Q: The target is the transcriptional regulator MraZ from Bacteroidales, with this sequence: MLQFLGNIEAKTDAKGRIFIPAIFRKRLQSEGEEFLVLRKDIFQDCLVLYPGSVWEKEIEQLRTRLNKWNKEQQQLFRQFLLDAERLEMDASGRILLPKRYLQIAGIQSDVRFLGVDETIEIWAKEKLETPLVDPAEFSQKMQGLME

The starting minibinder is: NVLEEVELALFNYSLVMDYASFVKDEVAKKEIEKEARKAMKELAKEKEKAKKGGGEKAIKKKVKKLEKKVDKIAKKAQKLLDEDLAEEKKAKQ

Predicted starting complex, target first:
Amino acid sequence: MLQFLGNIEAKTDAKGRIFIPAIFRKRLQSEGEEFLVLRKDIFQDCLVLYPGSVWEKEIEQLRTRLNKWNKEQQQLFRQFLLDAERLEMDASGRILLPKRYLQIAGIQSDVRFLGVDETIEIWAKEKLETPLVDPAEFSQKMQGLME
Amino acid sequence: NVLEEVELALFNYSLVMDYASFVKDEVAKKEIEKEARKAMKELAKEKEKAKKGGGEKAIKKKVKKLEKKVDKIAKKAQKLLDEDLAEEKKAKQ
Repeated sequence: MLQFLGNIEAKTDAKGRIFIPAIFRKRLQSEGEEFLVLRKDIFQDCLVLYPGSVWEKEIEQLRTRLNKWNKEQQQLFRQFLLDAERLEMDASGRILLPKRYLQIAGIQSDVRFLGVDETIEIWAKEKLETPLVDPAEFSQKMQGLME
Repeated sequence: NVLEEVELALFNYSLVMDYASFVKDEVAKKEIEKEARKAMKELAKEKEKAKKGGGEKAIKKKVKKLEKKVDKIAKKAQKLLDEDLAEEKKAKQ
């Protein structure tokens, strides 16, 4: 079962190439994942790497929720796909982050890989230097979810 | 700038060490770690030269050579990790 956990610093080179962290690479390999899909997240200011199997499941779930005869919903589906790009890890363990994705995610060179369940997120390092949720409120909000 | 290039190369060798840490073949693991450490020592020397502002062209040439070597070592580590996985799947049958 795919499950990613970790918060790992990384750096791109001038071409946008970046090594996948070893622990994530090992998990991808052990599950037989052959490719990744890169997409800008809808809600978070980050990039998302979907293992191929996870992407396929995500697309199927989205497709079954959409009305084939509803133009607005079909445009949403196409936009979701337009913002995605297939990537493959090379023999050295690197992927190439296209320049357009680096630009929309605000990545210059320093990133942080974040394991989020079945996906891996890539953040510009400085965007995770402040908490995503106010620490004073975090405990209370988590308690509210668990109740 | 050249200092940033040296630091990126050093960082990439640290990632190769992380890959090697997962290799089960202890002999092959130690060989990769030895190669990476040797390269990191060379880069540490180049880092000190870059801080002093000396020999930028020579430093870039050396760093470029070592960057090609990092990819070579990373490929070796990836191959060994693939072999470890294949052996694990066999053992579970």

A: Every structure here, and every gain, loss or tie, is computed rather than measured.

Q: The first step changes binder glycine 54 to lysine, in a loop with no steady target contact. Would that count as affinity maturation?

A: No, predicted affinity stays flat, and the starting design remains the reference. Lys54 finds no lasting partner either, which may explain the tie, although binder Tyr19 gains contact with target Arg25.

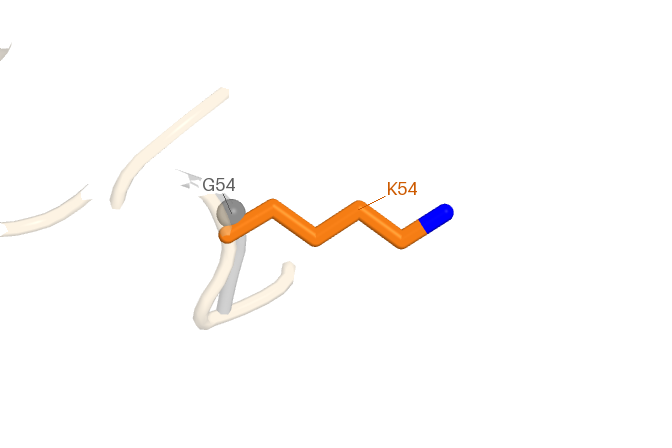
Glycine 54 to lysine, with the old side chain gray and the new one orange; target residues, blue elsewhere, are too distant to appear. These views use one predicted model apiece and draw its polar contacts as dashes; some don't hold up in repeat predictions, and the text doesn't count them.

Q: Binder Asp71 forms a salt bridge with target Arg94 and a backbone hydrogen bond to Ser92; binder Gln78 hydrogen-bonds to target Arg25 and lies against it and Ser92. How does the design compare after aspartate 71 to alanine and glutamine 78 to serine?

A: It is predicted to bind comparably, so the reference stands. The salt bridge and Gln78's packing disappear, but Ala71 keeps the backbone bond and Ser78 still hydrogen-bonds to target Arg25, which may suffice.

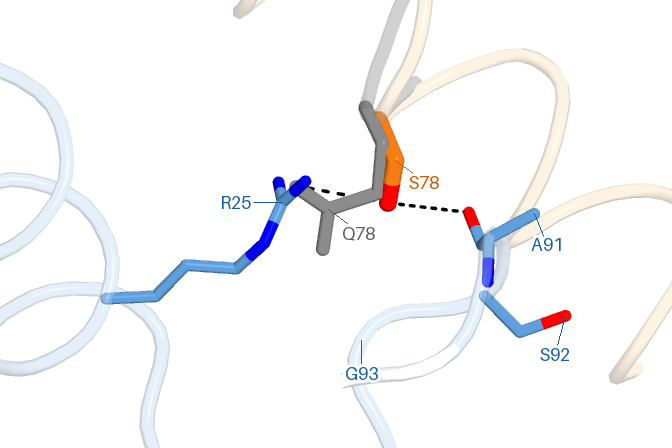
Glutamine 78 to serine, with target Arg25 and Ser92.

Q: Binder Phe11 rests against target Ala10 and Lys11. Does phenylalanine 11 to tyrosine make a better or a worse binder?

A: Neither, by prediction, and it is not kept. Tyr11 covers the same strand residues, so its hydroxyl seems to add little.

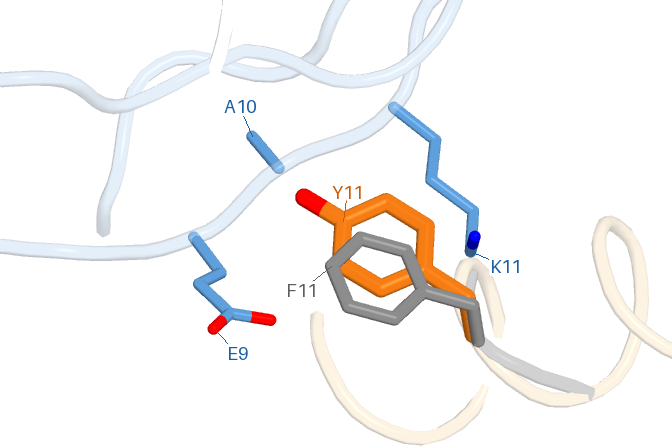
Phenylalanine 11 to tyrosine, beside target Glu9, Ala10 and Lys11.

Q: Binder Asn12 touches target Phe19. What happens to binding with asparagine 12 to tyrosine?

A: Predicted binding deteriorates sharply, so Asn12 stays. No reliable bound arrangement emerges; perhaps the large ring cannot fit beside target Phe19.

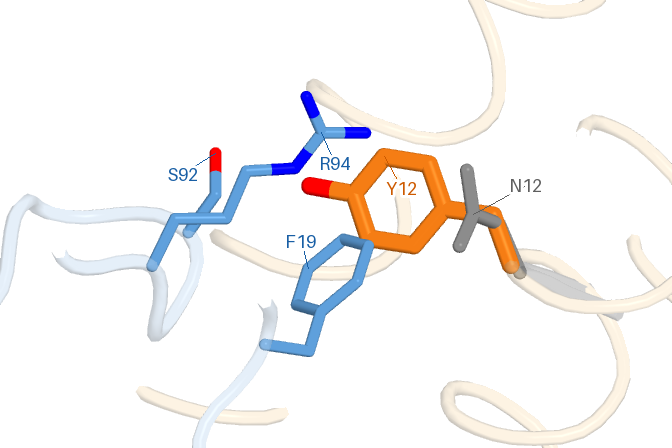
Asparagine 12 to tyrosine, overlaid on the earlier pose with target Phe19, Ser92 and Arg94.

Q: Would phenylalanine 11 to asparagine with valine 70 to alanine mature affinity? Binder Phe11 covers target Ala10 and Lys11, while binder Val70 only grazes target Arg94.

A: No, computed affinity is level, and neither is adopted. Asn11 keeps only target Lys11, and Ala70 has no stable contact. New hydrogen bonds, from binder Asp18 and Asp71 to target Ala22 and Ser92 respectively, may offset the lost packing.

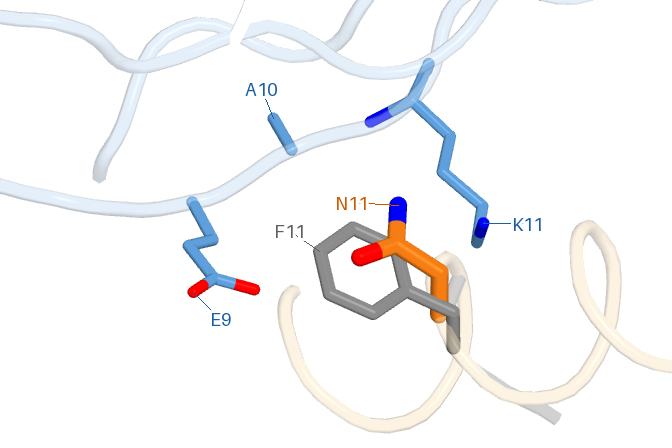
Phenylalanine 11 to asparagine, near target Ala10 and Lys11.

Q: Binder Tyr19 sits against target Phe19 and Ala22 and hydrogen-bonds to the backbone of Ile20 and Gly93. Following tyrosine 19 to glutamine, how does the binder compare?

A: It is predicted to bind far worse than the reference, which stands. The variant cannot be placed with confidence. Glutamine probably lacks the reach and flat surface to combine those bonds with packing.

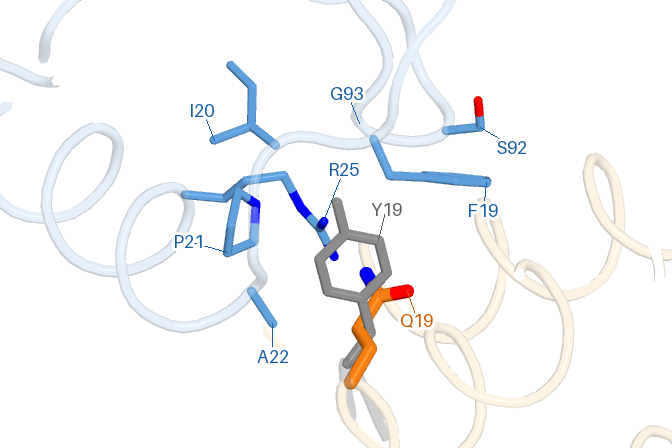
Tyrosine 19 to glutamine, among target Phe19, Ile20, Ala22 and Gly93.

Q: Is the binder better or worse with glutamine 78 to arginine, where it meets target Arg25 and Ser92?

A: Much worse in the prediction, so Gln78 stays. There is no dependable complex to inspect, but a positive charge beside target Arg25 is plausibly repelled.

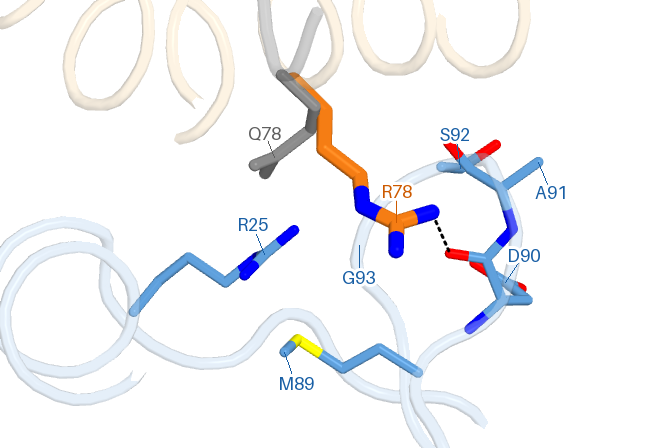
Glutamine 78 to arginine, with target Arg25, Asp90 and Ser92.

Q: Neither Gly54 in the binder's loop nor Glu67 in its third helix has a steady target contact. What happens with glycine 54 to isoleucine plus glutamate 67 to aspartate?

A: Predicted binding improves, and this becomes the reference. Neither new residue engages the target steadily, so the contacts do not explain the gain, and neither mutation can be credited alone.

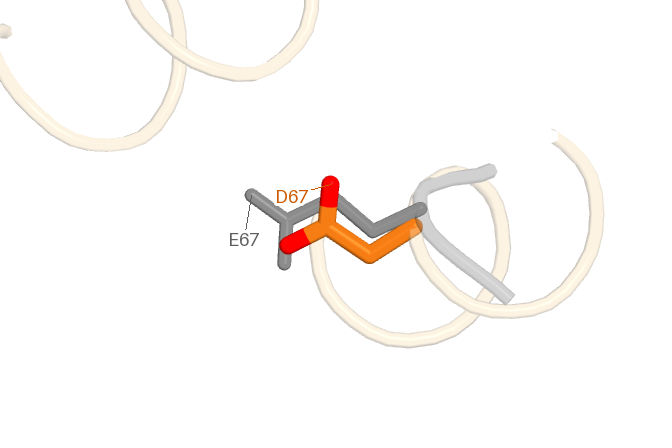
Glutamate 67 to aspartate, with no target residue near enough to draw.

Q: Binder Ala74, also in the third helix, touches target Phe19 and Ser92. Is alanine 74 to methionine an affinity-maturing mutation?

A: Yes, predicted affinity rises, and Met74 joins the reference. It has the same partners, and its longer, flexible side chain probably fills the space better. Binder Phe11 also gains target Glu9, while binder Tyr19 trades target Phe19 for Pro21 and Arg25.

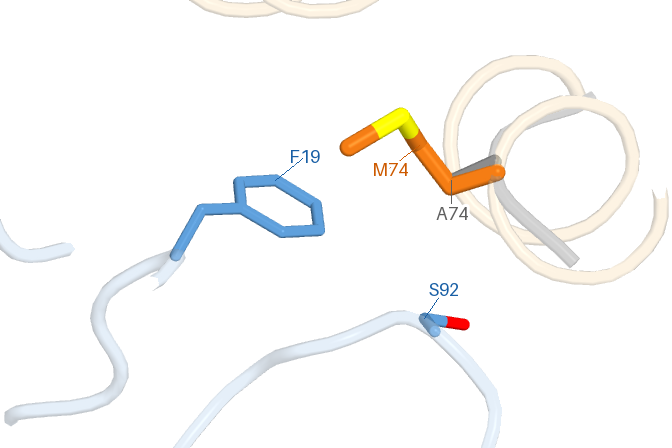
Alanine 74 to methionine, beside target Phe19 and Ser92.

Q: Binder Met74 lies against target Phe19 and Ser92, and binder Gln78 now meets target Arg25, Ser92 and Gly93. How does methionine 74 to arginine with glutamine 78 to methionine compare?

A: Modelled binding is far worse, and both are dropped. No convincing pose results. A charge against the aromatic ring or the loss of glutamine's hydrogen bonds could each be responsible.

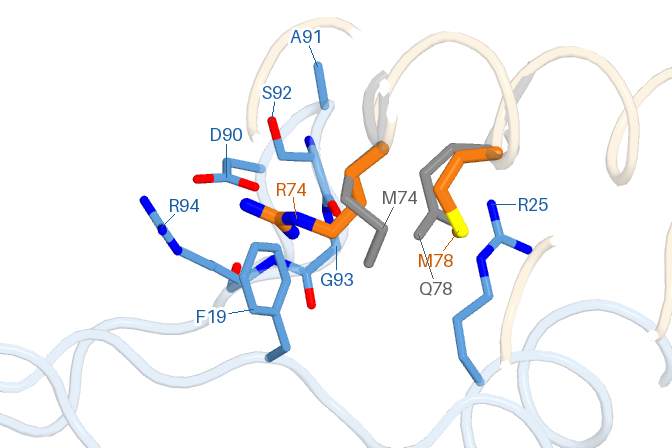
Methionine 74 to arginine and glutamine 78 to methionine, overlaid on the earlier pose with target Phe19, Arg25 and Ser92.

Q: Binder Leu8 contacts target Lys11 and Asp13, and binder Asp71 bonds with target Ser92 and Arg94. Do leucine 8 to arginine and aspartate 71 to threonine make a better or a worse binder?

A: A far worse one by prediction, so the reference holds. Its placement is uncertain. Since an earlier step tolerates losing the salt bridge, repulsion between binder Arg8 and target Lys11 is a suspect, though threonine could also unsettle the helix.

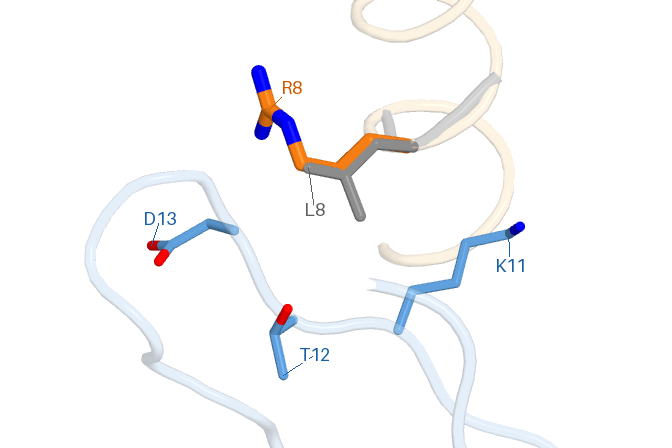
Leucine 8 to arginine, overlaid on the earlier pose with target Lys11 and Asp13.

Q: What happens when the current reference carries glutamine 78 to arginine? Here the glutamine hydrogen-bonds to target Arg25 and the Ser92 backbone.

A: Predicted binding falls steeply, and the mutation is rejected. Arg78 reaches the backbone of target Asp90 and Ala91, but sits close to Arg25, where like-charge repulsion probably outweighs those new hydrogen bonds.

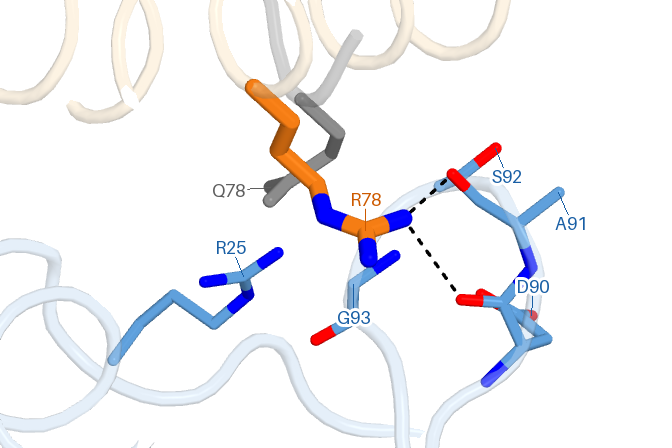
Glutamine 78 to arginine, near target Arg25, Asp90 and Ala91.

Q: Binder Val70 now leans on target Phe19, and binder Leu85 on target Gln29 and Ser30. Would valine 70 to glycine with leucine 85 to histidine mature affinity?

A: No, computed affinity erodes badly, and neither is kept. With no trustworthy pose, the cause is unclear: glycine may loosen the helix and remove packing, or histidine may fit less well than leucine.

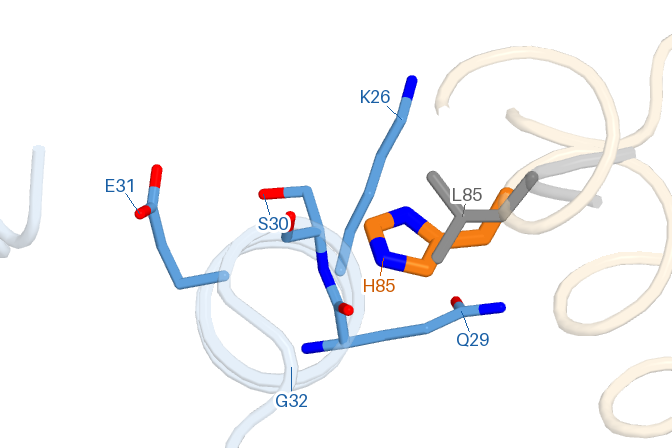
Leucine 85 to histidine, overlaid on the earlier pose with target Lys26, Gln29 and Ser30.

Q: Binder Asp18 just brushes target Ala22. How does the design compare after aspartate 18 to tyrosine, together with valine 70 to proline at the contact with target Phe19?

A: It is expected to bind far worse, leaving the reference unchanged. No clear binding mode appears. Proline likely disrupts the third helix, although the bulky tyrosine could contribute.

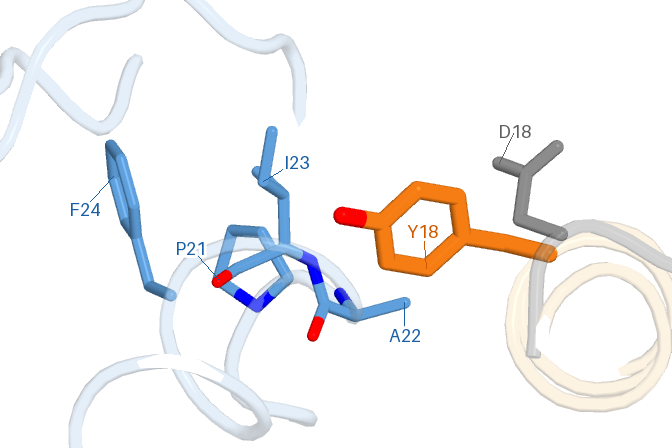
Aspartate 18 to tyrosine, overlaid on the earlier pose with target Pro21, Ala22 and Ile23.

Q: Binder Phe11 spans target Glu9 to Lys11; binder Tyr19 bonds to the target's Ile20 backbone and touches Pro21, Ala22 and Arg25. Is the design better or worse with phenylalanine 11 to leucine and tyrosine 19 to methionine?

A: Much worse, as modelled, so both rings stay. Leu11 retains target Ala10 and Lys11, and Met19 retains Ala22 and Arg25, but the backbone bond is gone, and binder Gln78 loses its hold on target Ser92. Earlier steps point toward position 19, though this pair does not isolate it.

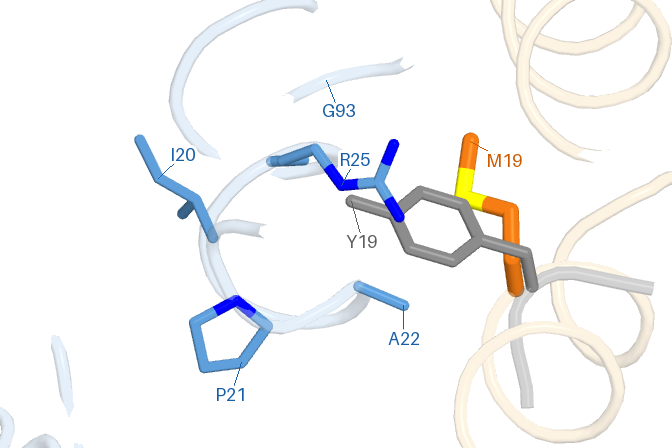
Tyrosine 19 to methionine, among target Ile20, Pro21, Ala22 and Arg25.

Q: What does methionine 74 to isoleucine do, where the binder meets target Phe19 and Ser92?

A: Predicted binding deteriorates greatly, so Met74 remains. Ile74 touches only target Phe19, and binder Tyr19, Val70 and Asp71 lose contacts. Branching near the backbone may crowd a spot that accepts unbranched alanine and methionine.

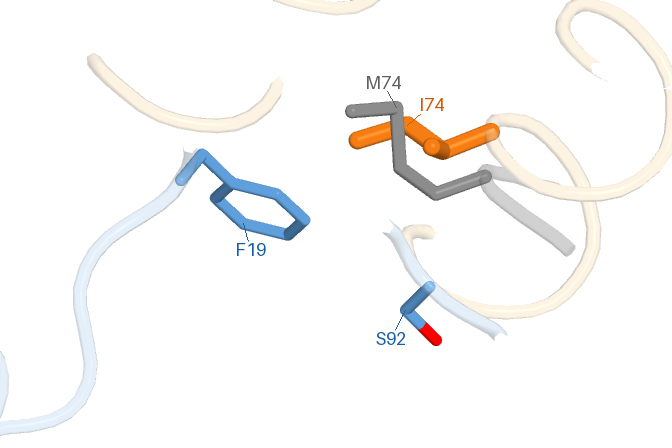
Methionine 74 to isoleucine, beside target Phe19 and Ser92.

Q: Binder Leu15, in the first helix, also rests on target Phe19. Would leucine 15 to glutamine count as maturation?

A: Yes, predicted affinity improves, making this the reference. Gln15 still lies against target Phe19, while binder Phe11 loses target Glu9 and binder Gln78 loses target Gly93. These contacts offer no clear reason for the gain.

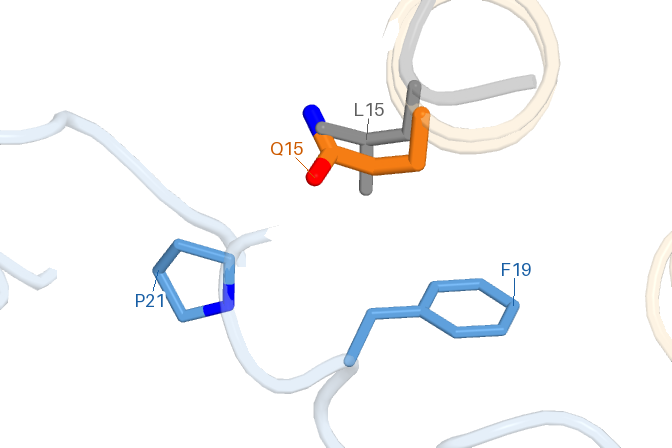
Leucine 15 to glutamine, with target Phe19 and Pro21.

Q: Which design is best overall?

A: The one carrying Gln15, Ile54, Asp67 and Met74. It is predicted to bind far better than the start, with a confidently modelled interface.

Its sequence is: NVLEEVELALFNYSQVMDYASFVKDEVAKKEIEKEARKAMKELAKEKEKAKKGIGEKAIKKKVKKLDKKVDKIMKKAQKLLDEDLAEEKKAKQ

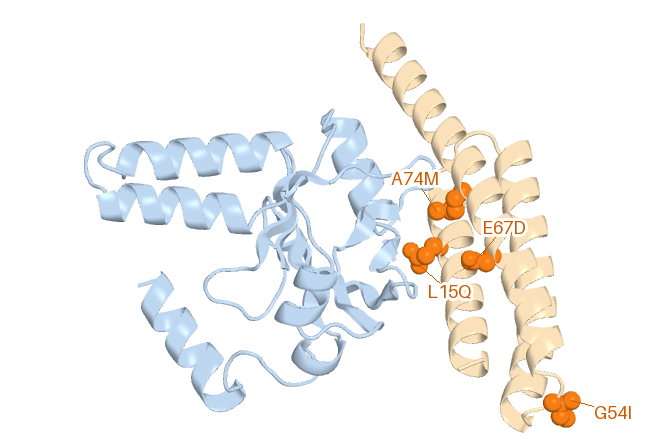
The final complex, with the target pale blue, the binder pale orange and side chains that differ from the start as orange spheres.

Q: What does this target want from a binder?

A: The predictions favor surrounding target Phe19 with binder Asn12, Gln15, Val70 and a long, unbranched Met74. They favor tyrosine at binder position 19, for packing and a backbone hydrogen bond, and a neutral hydrogen-bonding residue at 78, facing target Arg25. Binder Leu8, Phe22 and Leu85 add nonpolar packing, and Asp82 pairs with target Arg25, though none is varied alone. Binder position 11 and the Asp71 salt bridge appear more forgiving.

On the binder, they disfavor a bulky ring at 12, losing the tyrosine at 19, isoleucine's branching at 74 and positive charge at 78. Paired mutations also caution, less conclusively, against arginine at 8 or 74 and helix-breaking glycine or proline at 70.